The target is a type I restriction endonuclease from Campylobacter.

Target sequence: MDEVKVKIKEIANNIEKLAASITTEEATKNAFIMPFIRALGYDVFNPLEVMPEYTQDIGTKQGERIDYAIFQNNEPVLLVECKKIGAELNAKNESQLLRYFNVSRAKFAILTNGRDYKFYTDLEEKNIMDTTPFLSF

Starting binder: QNFSLDPRIVPNFPGRMPAPIAYLIPFLYDEYSDDDDDDDEIIIAILQDILDNPQNYTPEEIRETRRELERRQQ

Backbone model:
Amino acid sequence: MDEVKVKIKEIANNIEKLAASITTEEATKNAFIMPFIRALGYDVFNPLEVMPEYTQDIGTKQGERIDYAIFQNNEPVLLVECKKIGAELNAKNESQLLRYFNVSRAKFAILTNGRDYKFYTDLEEKNIMDTTPFLSF
Amino acid sequence: QNFSLDPRIVPNFPGRMPAPIAYLIPFLYDEYSDDDDDDDEIIIAILQDILDNPQNYTPEEIRETRRELERRQQ
Repeated sequence: MDEVKVKIKEIANNIEKLAASITTEEATKNAFIMPFIRALGYDVFNPLEVMPEYTQDIGTKQGERIDYAIFQNNEPVLLVECKKIGAELNAKNESQLLRYFNVSRAKFAILTNGRDYKFYTDLEEKNIMDTTPFLSF
Repeated sequence: QNFSLDPRIVPNFPGRMPAPIAYLIPFLYDEYSDDDDDDDEIIIAILQDILDNPQNYTPEEIRETRRELERRQQ
């Protein structure tokens, strides 16, 4: 638990140093979001645990990909959608994330721009992603 | 940056919250919340939920959770 604290503080320091120089979603993912997923204790270099550019065939459109899916026991448990740093986070505009959540076994989703993190589940209607986060920071 | 947590998640997710998310919440309370007793009640409920559903977690996660729960209840 204390290791998470140290790692998250390091990410916050890196945001202060680098945010003005980072203008793309991919750079945001590399600099801030992947380190955060790793700080949670997930092996970001193992695609069986952290799968980048996640797709599924049922309930989704061709070419749609979620930025990351986190797996436990060979099941998706968490979906992560990323925006570039500085972007506004609004779950109502995230039709792709909503679509994936609503047909997935994963019960948690994260929407983030690398600085702000919003966590969603299905508190209002079972199997339907809420538009109000249950955890944000 | 505003920290917020909806306390309804505890009774709605018995044994289904991934341990890393469950462990993140106590850290966020410690970092962003004013020190008060109500925060400990939510944290204790989250940790107890893990211990009540050990089939969903690794033995290491259960041991860590038990140690943290004991620390917060002393």

Every structure and binding effect described here is computed, and none is measured.

What happens if the binder's second helix takes Phe27 to Arg and Leu28 to Asp? The predicted loss is large. Phe27 lay against the target's Lys5 and Ile8, and Leu28 against its Leu135 and Phe137, but the variant cannot be placed reliably. Charges probably suit this largely nonpolar surface poorly, though neither edit can be blamed alone.

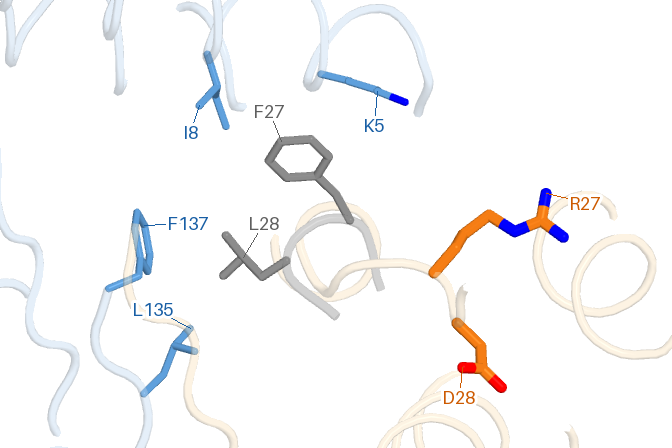
Phe27 to Arg and Leu28 to Asp are overlaid on the earlier pose near target Lys5, Ile8, Leu135 and Phe137, with old side chains gray, new ones orange and target residues blue. Dashes in these pictures mark polar contacts in a single prediction; a bond that most other predictions lack is treated as absent in the text.

What about Phe13 to Leu, in a loop, with Leu24 to Glu, in the second helix? This pair is predicted to be severely damaging. Phe13 touched the target's Lys107, Phe108 and Thr121, and Leu24 its Leu40 and Phe137. No dependable arrangement remains. Burying glutamate among nonpolar groups may be costly, but the edits are not separated.

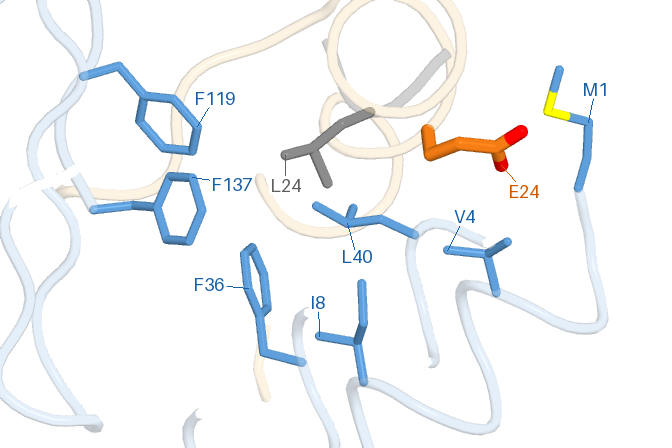
Leu24 to Glu is shown among target Ile8, Phe36, Leu40 and Phe137.

How does Phe13 to Lys fare alone? It is expected to enhance affinity, and becomes the current lead. Lysine keeps contact with the target's Phe108, gives up Lys107 and Thr121, and forms a salt bridge with its Asp122. A hydrocarbon stem with a positive tip seems to suit a ring beside an acid.

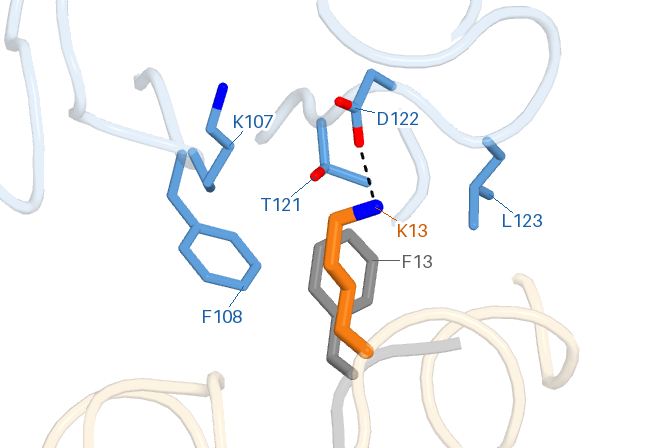
Phe13 to Lys appears with target Lys107, Phe108, Thr121 and Asp122.

Does Ser4 to Thr, in the binder's opening loop, make a difference? It is predicted to be tolerated, without benefit, and is not kept. The backbone hydrogen bond to the target's Ser136 survives, while the additional hydrogen bond to that serine disappears at no evident cost.

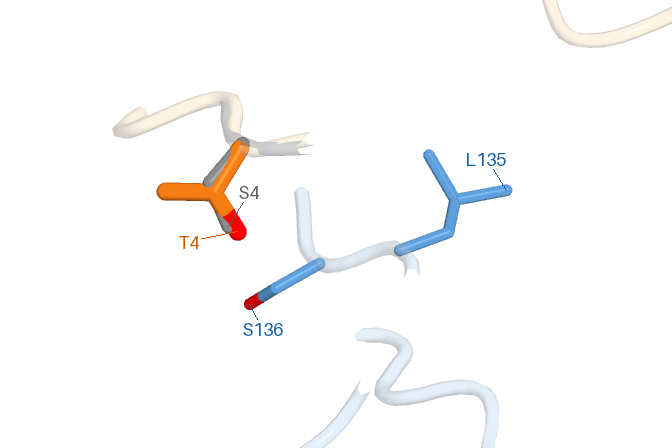
Ser4 to Thr sits beside target Leu135 and Ser136.

And next door, Leu5 to Pro? This variant is expected to be a weaker binder. Leucine rested on the target's Phe134 and Leu135, which proline only grazes. Binder Ser4 also loses its backbone bond to target Ser136, suggesting that proline's rigid ring distorts the loop.

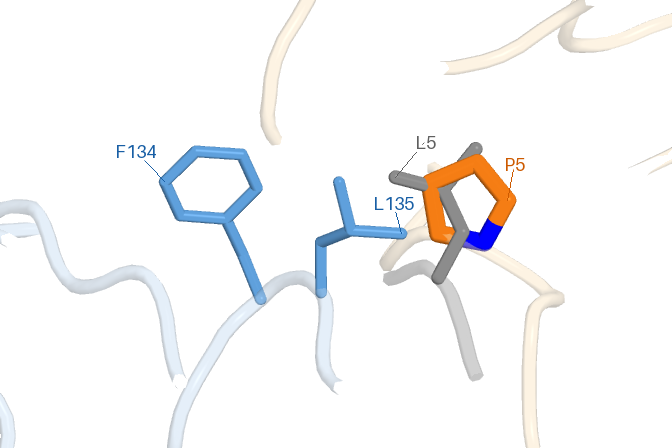
Leu5 to Pro is drawn with target Phe134 and Leu135.

What does Asn2 to His do near the chain's start? Predicted affinity is about the same, so the current lead stands. Either side chain merely brushes the target's Ser136 and Phe137.

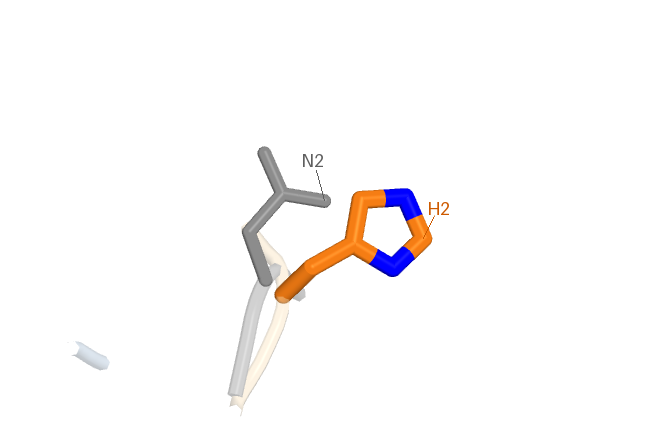
Asn2 to His is shown, with no target residue near enough to draw.

What follows from Asn12 to Ile, in the first helix, together with Phe27 to Val? The pair is predicted to be tolerated, but is not adopted. Ile12 meets the target's Leu123 as asparagine did. Val27 keeps target Lys5 but loses Ile8, which binder Leu24 now reaches, perhaps compensating. Binder Arg8, Lys13 and Glu64 also shed contacts.

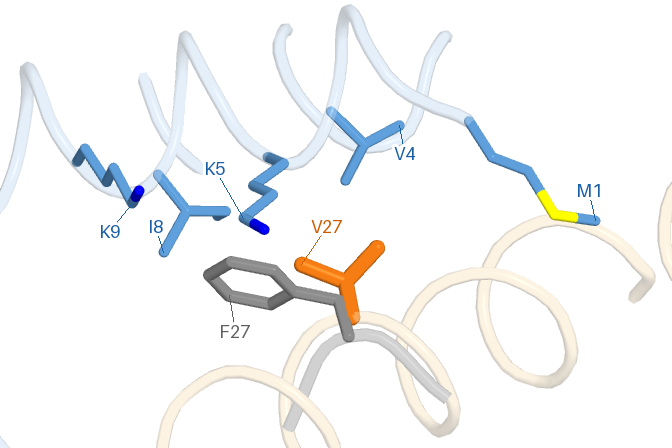
Phe27 to Val faces target Lys5, Ile8 and Lys9.

What comes of Ile9 to Val, in the first helix? The result is a predicted gain, and the edit is carried forward. The shorter side chain stays against the target's Phe134 and no longer reaches its Thr121. Valine may fit more comfortably, but the contacts do not explain the gain.

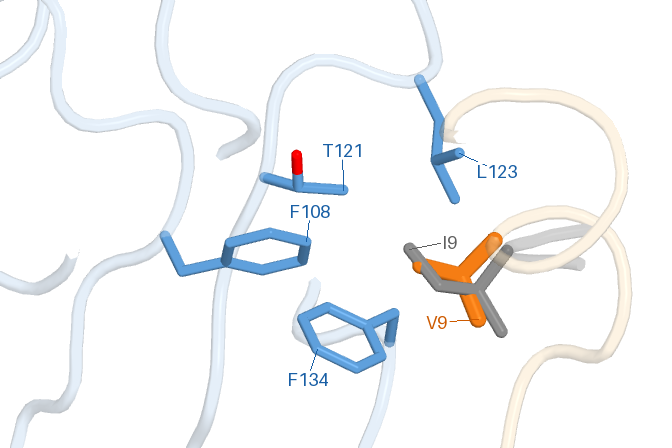
Ile9 to Val lies among target Phe108, Thr121, Leu123 and Phe134.

Does moving a methyl branch, with Leu24 to Ile, matter? It is predicted to be advantageous, and joins the current lead. The residue retains the target's Leu40 and trades Phe137 for Val4. Elsewhere, binder Lys13, Met17 and Phe27 gain contacts, while Ser4 and Leu28 lose some. Isoleucine's shape may seat the helix better on this hydrophobic patch.

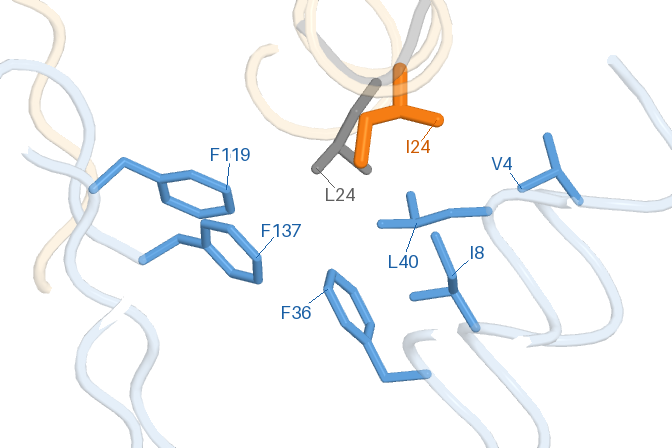
Leu24 to Ile is surrounded by target Val4, Ile8, Phe36, Leu40 and Phe137.

How about Leu5 to Met? It is expected to reduce affinity, so leucine stays. Both side chains touch the target's Leu135, but contacts shuffle elsewhere: binder Ile24 gains target Phe137, for instance, while binder Met17 leaves target Phe108. The more flexible methionine may anchor the loop less firmly.

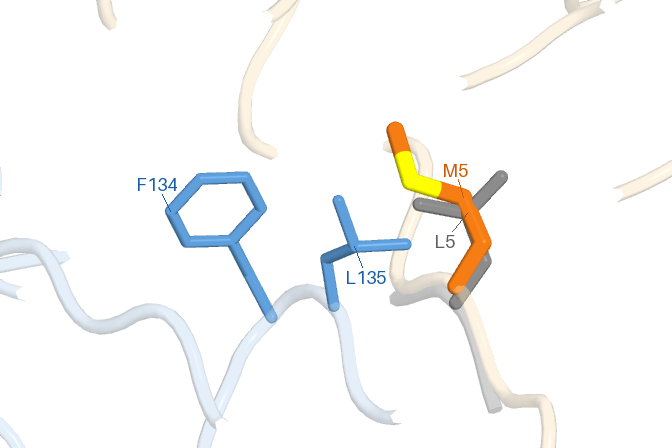
Leu5 to Met appears beside target Phe134 and Leu135.

What if the loop before the second helix takes Arg16 to Asp and Pro18 to Val? A large loss is predicted. Arg16 only skimmed the target's Lys107 and Phe108, and aspartate finds no lasting partner. Pro18 sat against target Phe108, whereas valine just grazes target Gly41 as the binder shifts. Lost rigidity, reversed charge or both could be responsible.

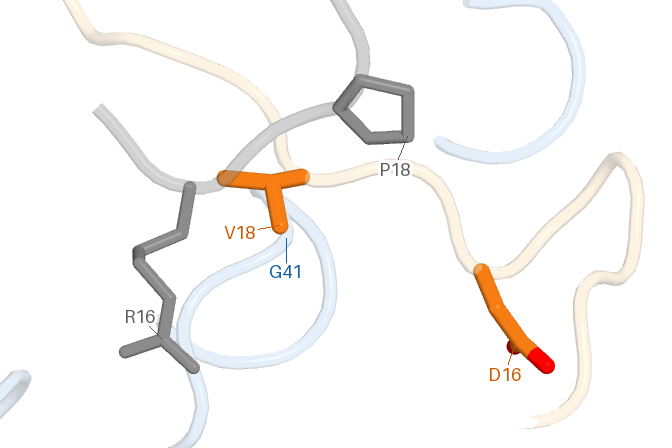
Pro18 to Val and Arg16 to Asp are shown with target Gly41, the old binder overlaid on the new pose.

How does the first helix respond to Arg8 to Trp? The variant is expected to be a far weaker binder. Arginine lay along the target's Leu123 and formed a salt bridge with its Glu124. With tryptophan, no trustworthy placement emerges, plausibly because a bulky neutral ring cannot replace that charge pairing.

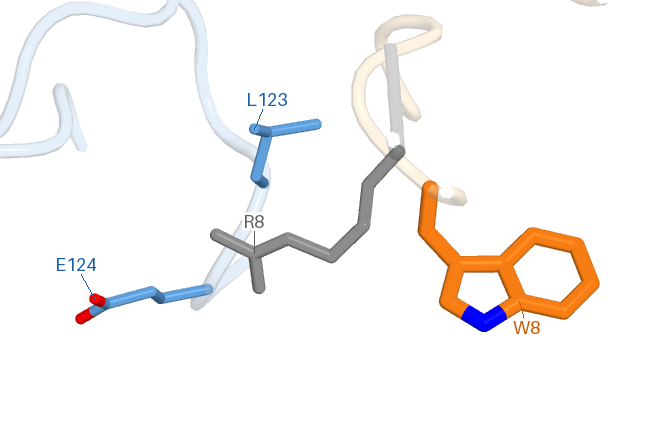
Arg8 to Trp is drawn near target Leu123 and Glu124.

Back in the opening loop, what does Phe3 to Lys bring? It is predicted to be highly damaging. The ring leaned on the target's Leu135, but lysine holds no stable contact, and the binder settles in a different pose. Phe3 may therefore be a hydrophobic anchor.

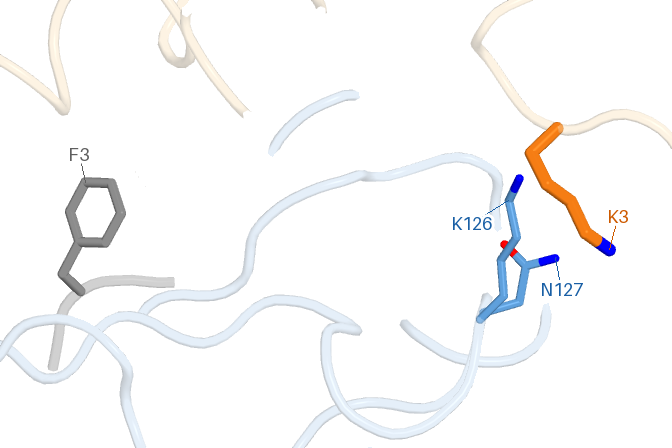
Phe3 to Lys appears with target Lys126 and Asn127, the old binder overlaid on the new pose.

And Arg8 to Glu? This is expected to reduce affinity sharply. Where arginine engaged the target's Leu123 and Glu124, glutamate leaves the binder's placement uncertain. An acid would probably repel Glu124, and together with the tryptophan result, this points to a need for positive charge.

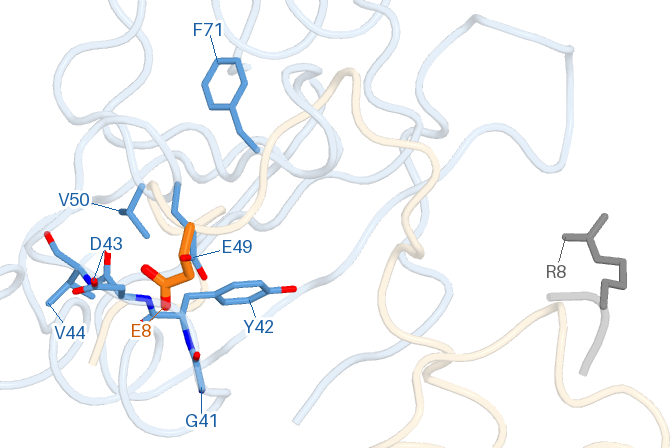
Arg8 to Glu is overlaid on the earlier pose, with target residues including Tyr42, Asp43 and Glu49.

What happens when Ser4 to Thr is paired with the loop edit Met17 to Ile? The variant is expected to be a stronger binder, and both edits enter the current lead. Thr4 keeps the backbone bond to the target's Ser136 and adds another hydrogen bond to it. Ile17 touches target Phe108 as methionine did, now joined by binder Arg16, and binder Ile24 reaches target Phe36. Threonine's earlier neutrality hints that Ile17 matters, but the background has changed, so credit is uncertain.

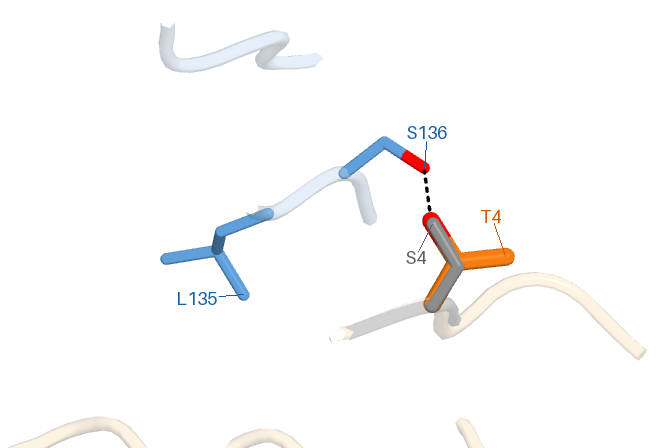
Ser4 to Thr is shown against target Leu135 and Ser136.

Where does Phe3 to Leu take the design? To a large predicted loss. Leucine makes only glancing contact with the target's Leu135, Ser136 and Phe137, and binder Thr4 loses its added hydrogen bond. Hydrophobicity alone seems insufficient here, and the ring's size or flatness probably matters.

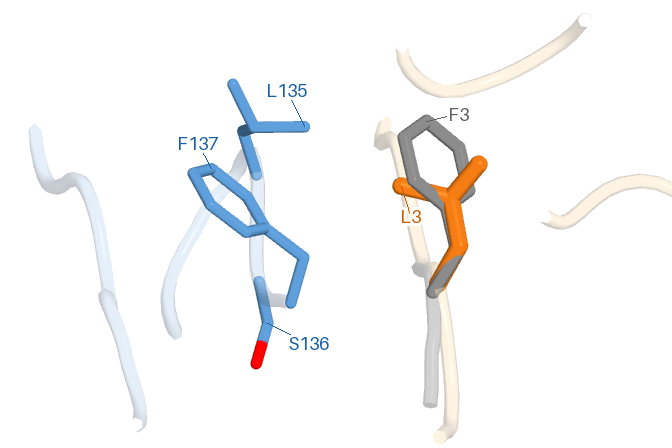
Phe3 to Leu sits near target Leu135, Ser136 and Phe137.

What of Asp6 to Glu, in the opening loop, with Asn12 to Val? The pair is predicted to be very damaging. Asp6 touched the target's Leu123 and Phe134, bonding backbone to backbone with the latter, and Asn12 also met Leu123. The variant has no convincing docked position. The longer acid might disturb the loop, or valine the helix, but the cause is unresolved.

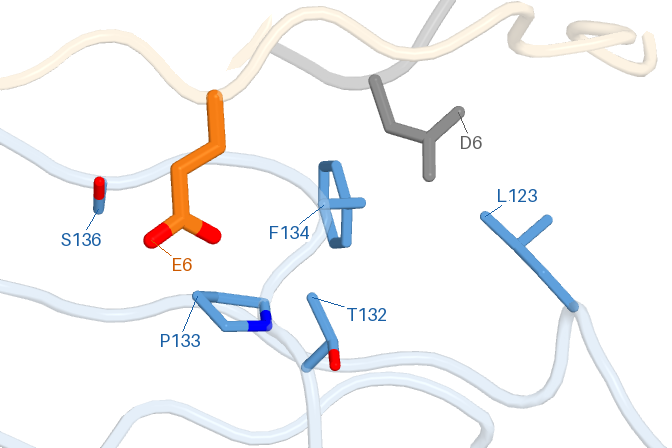
Asp6 to Glu is overlaid on the earlier pose near target Leu123, Pro133 and Phe134.

How does Lys13 to Gln turn out? It is expected to reduce affinity. Lysine contacted the target's Phe108 and Thr121 and paired with its Asp122, while neutral glutamine maintains none of these. This supports the idea that the positive charge helps hold this side chain in place.

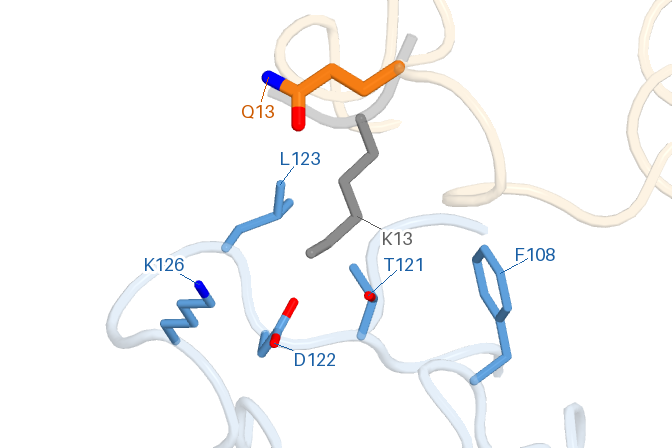
Lys13 to Gln is drawn with target Phe108, Thr121 and Asp122.

What does Asn2 to Tyr do? It brings a large predicted loss. Like asparagine and histidine, tyrosine scarcely reaches the target's Ser136 and Phe137, so its own contacts offer no explanation. The effect may be indirect, since binder Thr4 loses a hydrogen bond to target Ser136 and binder Leu5 leaves target Phe134.

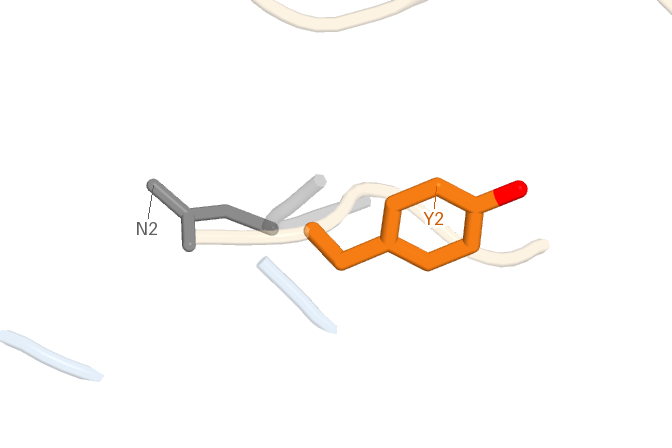
Asn2 to Tyr is shown, with no target residue within drawing distance.

The best design overall carries Ser4 to Thr, Ile9 to Val, Phe13 to Lys, Met17 to Ile and Leu24 to Ile, and is expected to be a far stronger binder than the start.

Final binder: QNFTLDPRVVPNKPGRIPAPIAYIIPFLYDEYSDDDDDDDEIIIAILQDILDNPQNYTPEEIRETRRELERRQQ

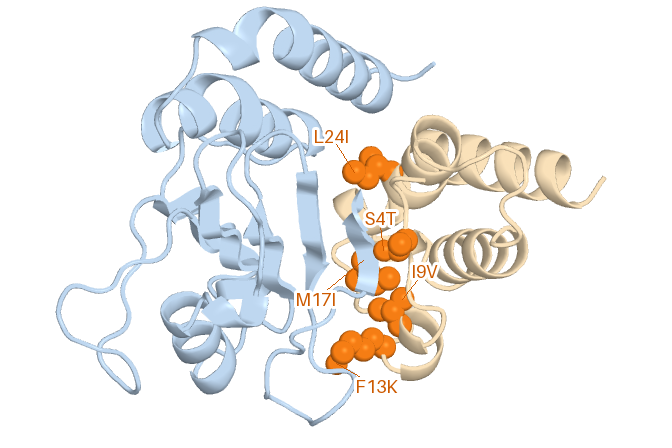
The final complex has the target pale blue and the binder pale orange, with side chains that differ from the start as orange spheres.

So what does this target want? Along its strand from Phe134 to Phe137, the predictions favor a binder with an aromatic Phe3, Leu5, a compact Val9, and backbone hydrogen bonds from positions 4 and 6. They favor long positive side chains, Arg8 and Lys13, opposite the target's Glu124 and Asp122, and nonpolar Ile17 and Pro18 against its Phe108. The binder's second helix presents a hydrophobic face, with isoleucine preferred at position 24 against the target's Val4, Ile8, Phe36 and Leu40.

In the binder, the predictions argue against removing the charge at 8 or 13, replacing the ring at 3, proline or methionine at 5, and tyrosine at 2. Less certainly, because the edits came in pairs, they also disfavor charges at 24, 27 and 28, and changes to Asp6, Arg16 or Pro18.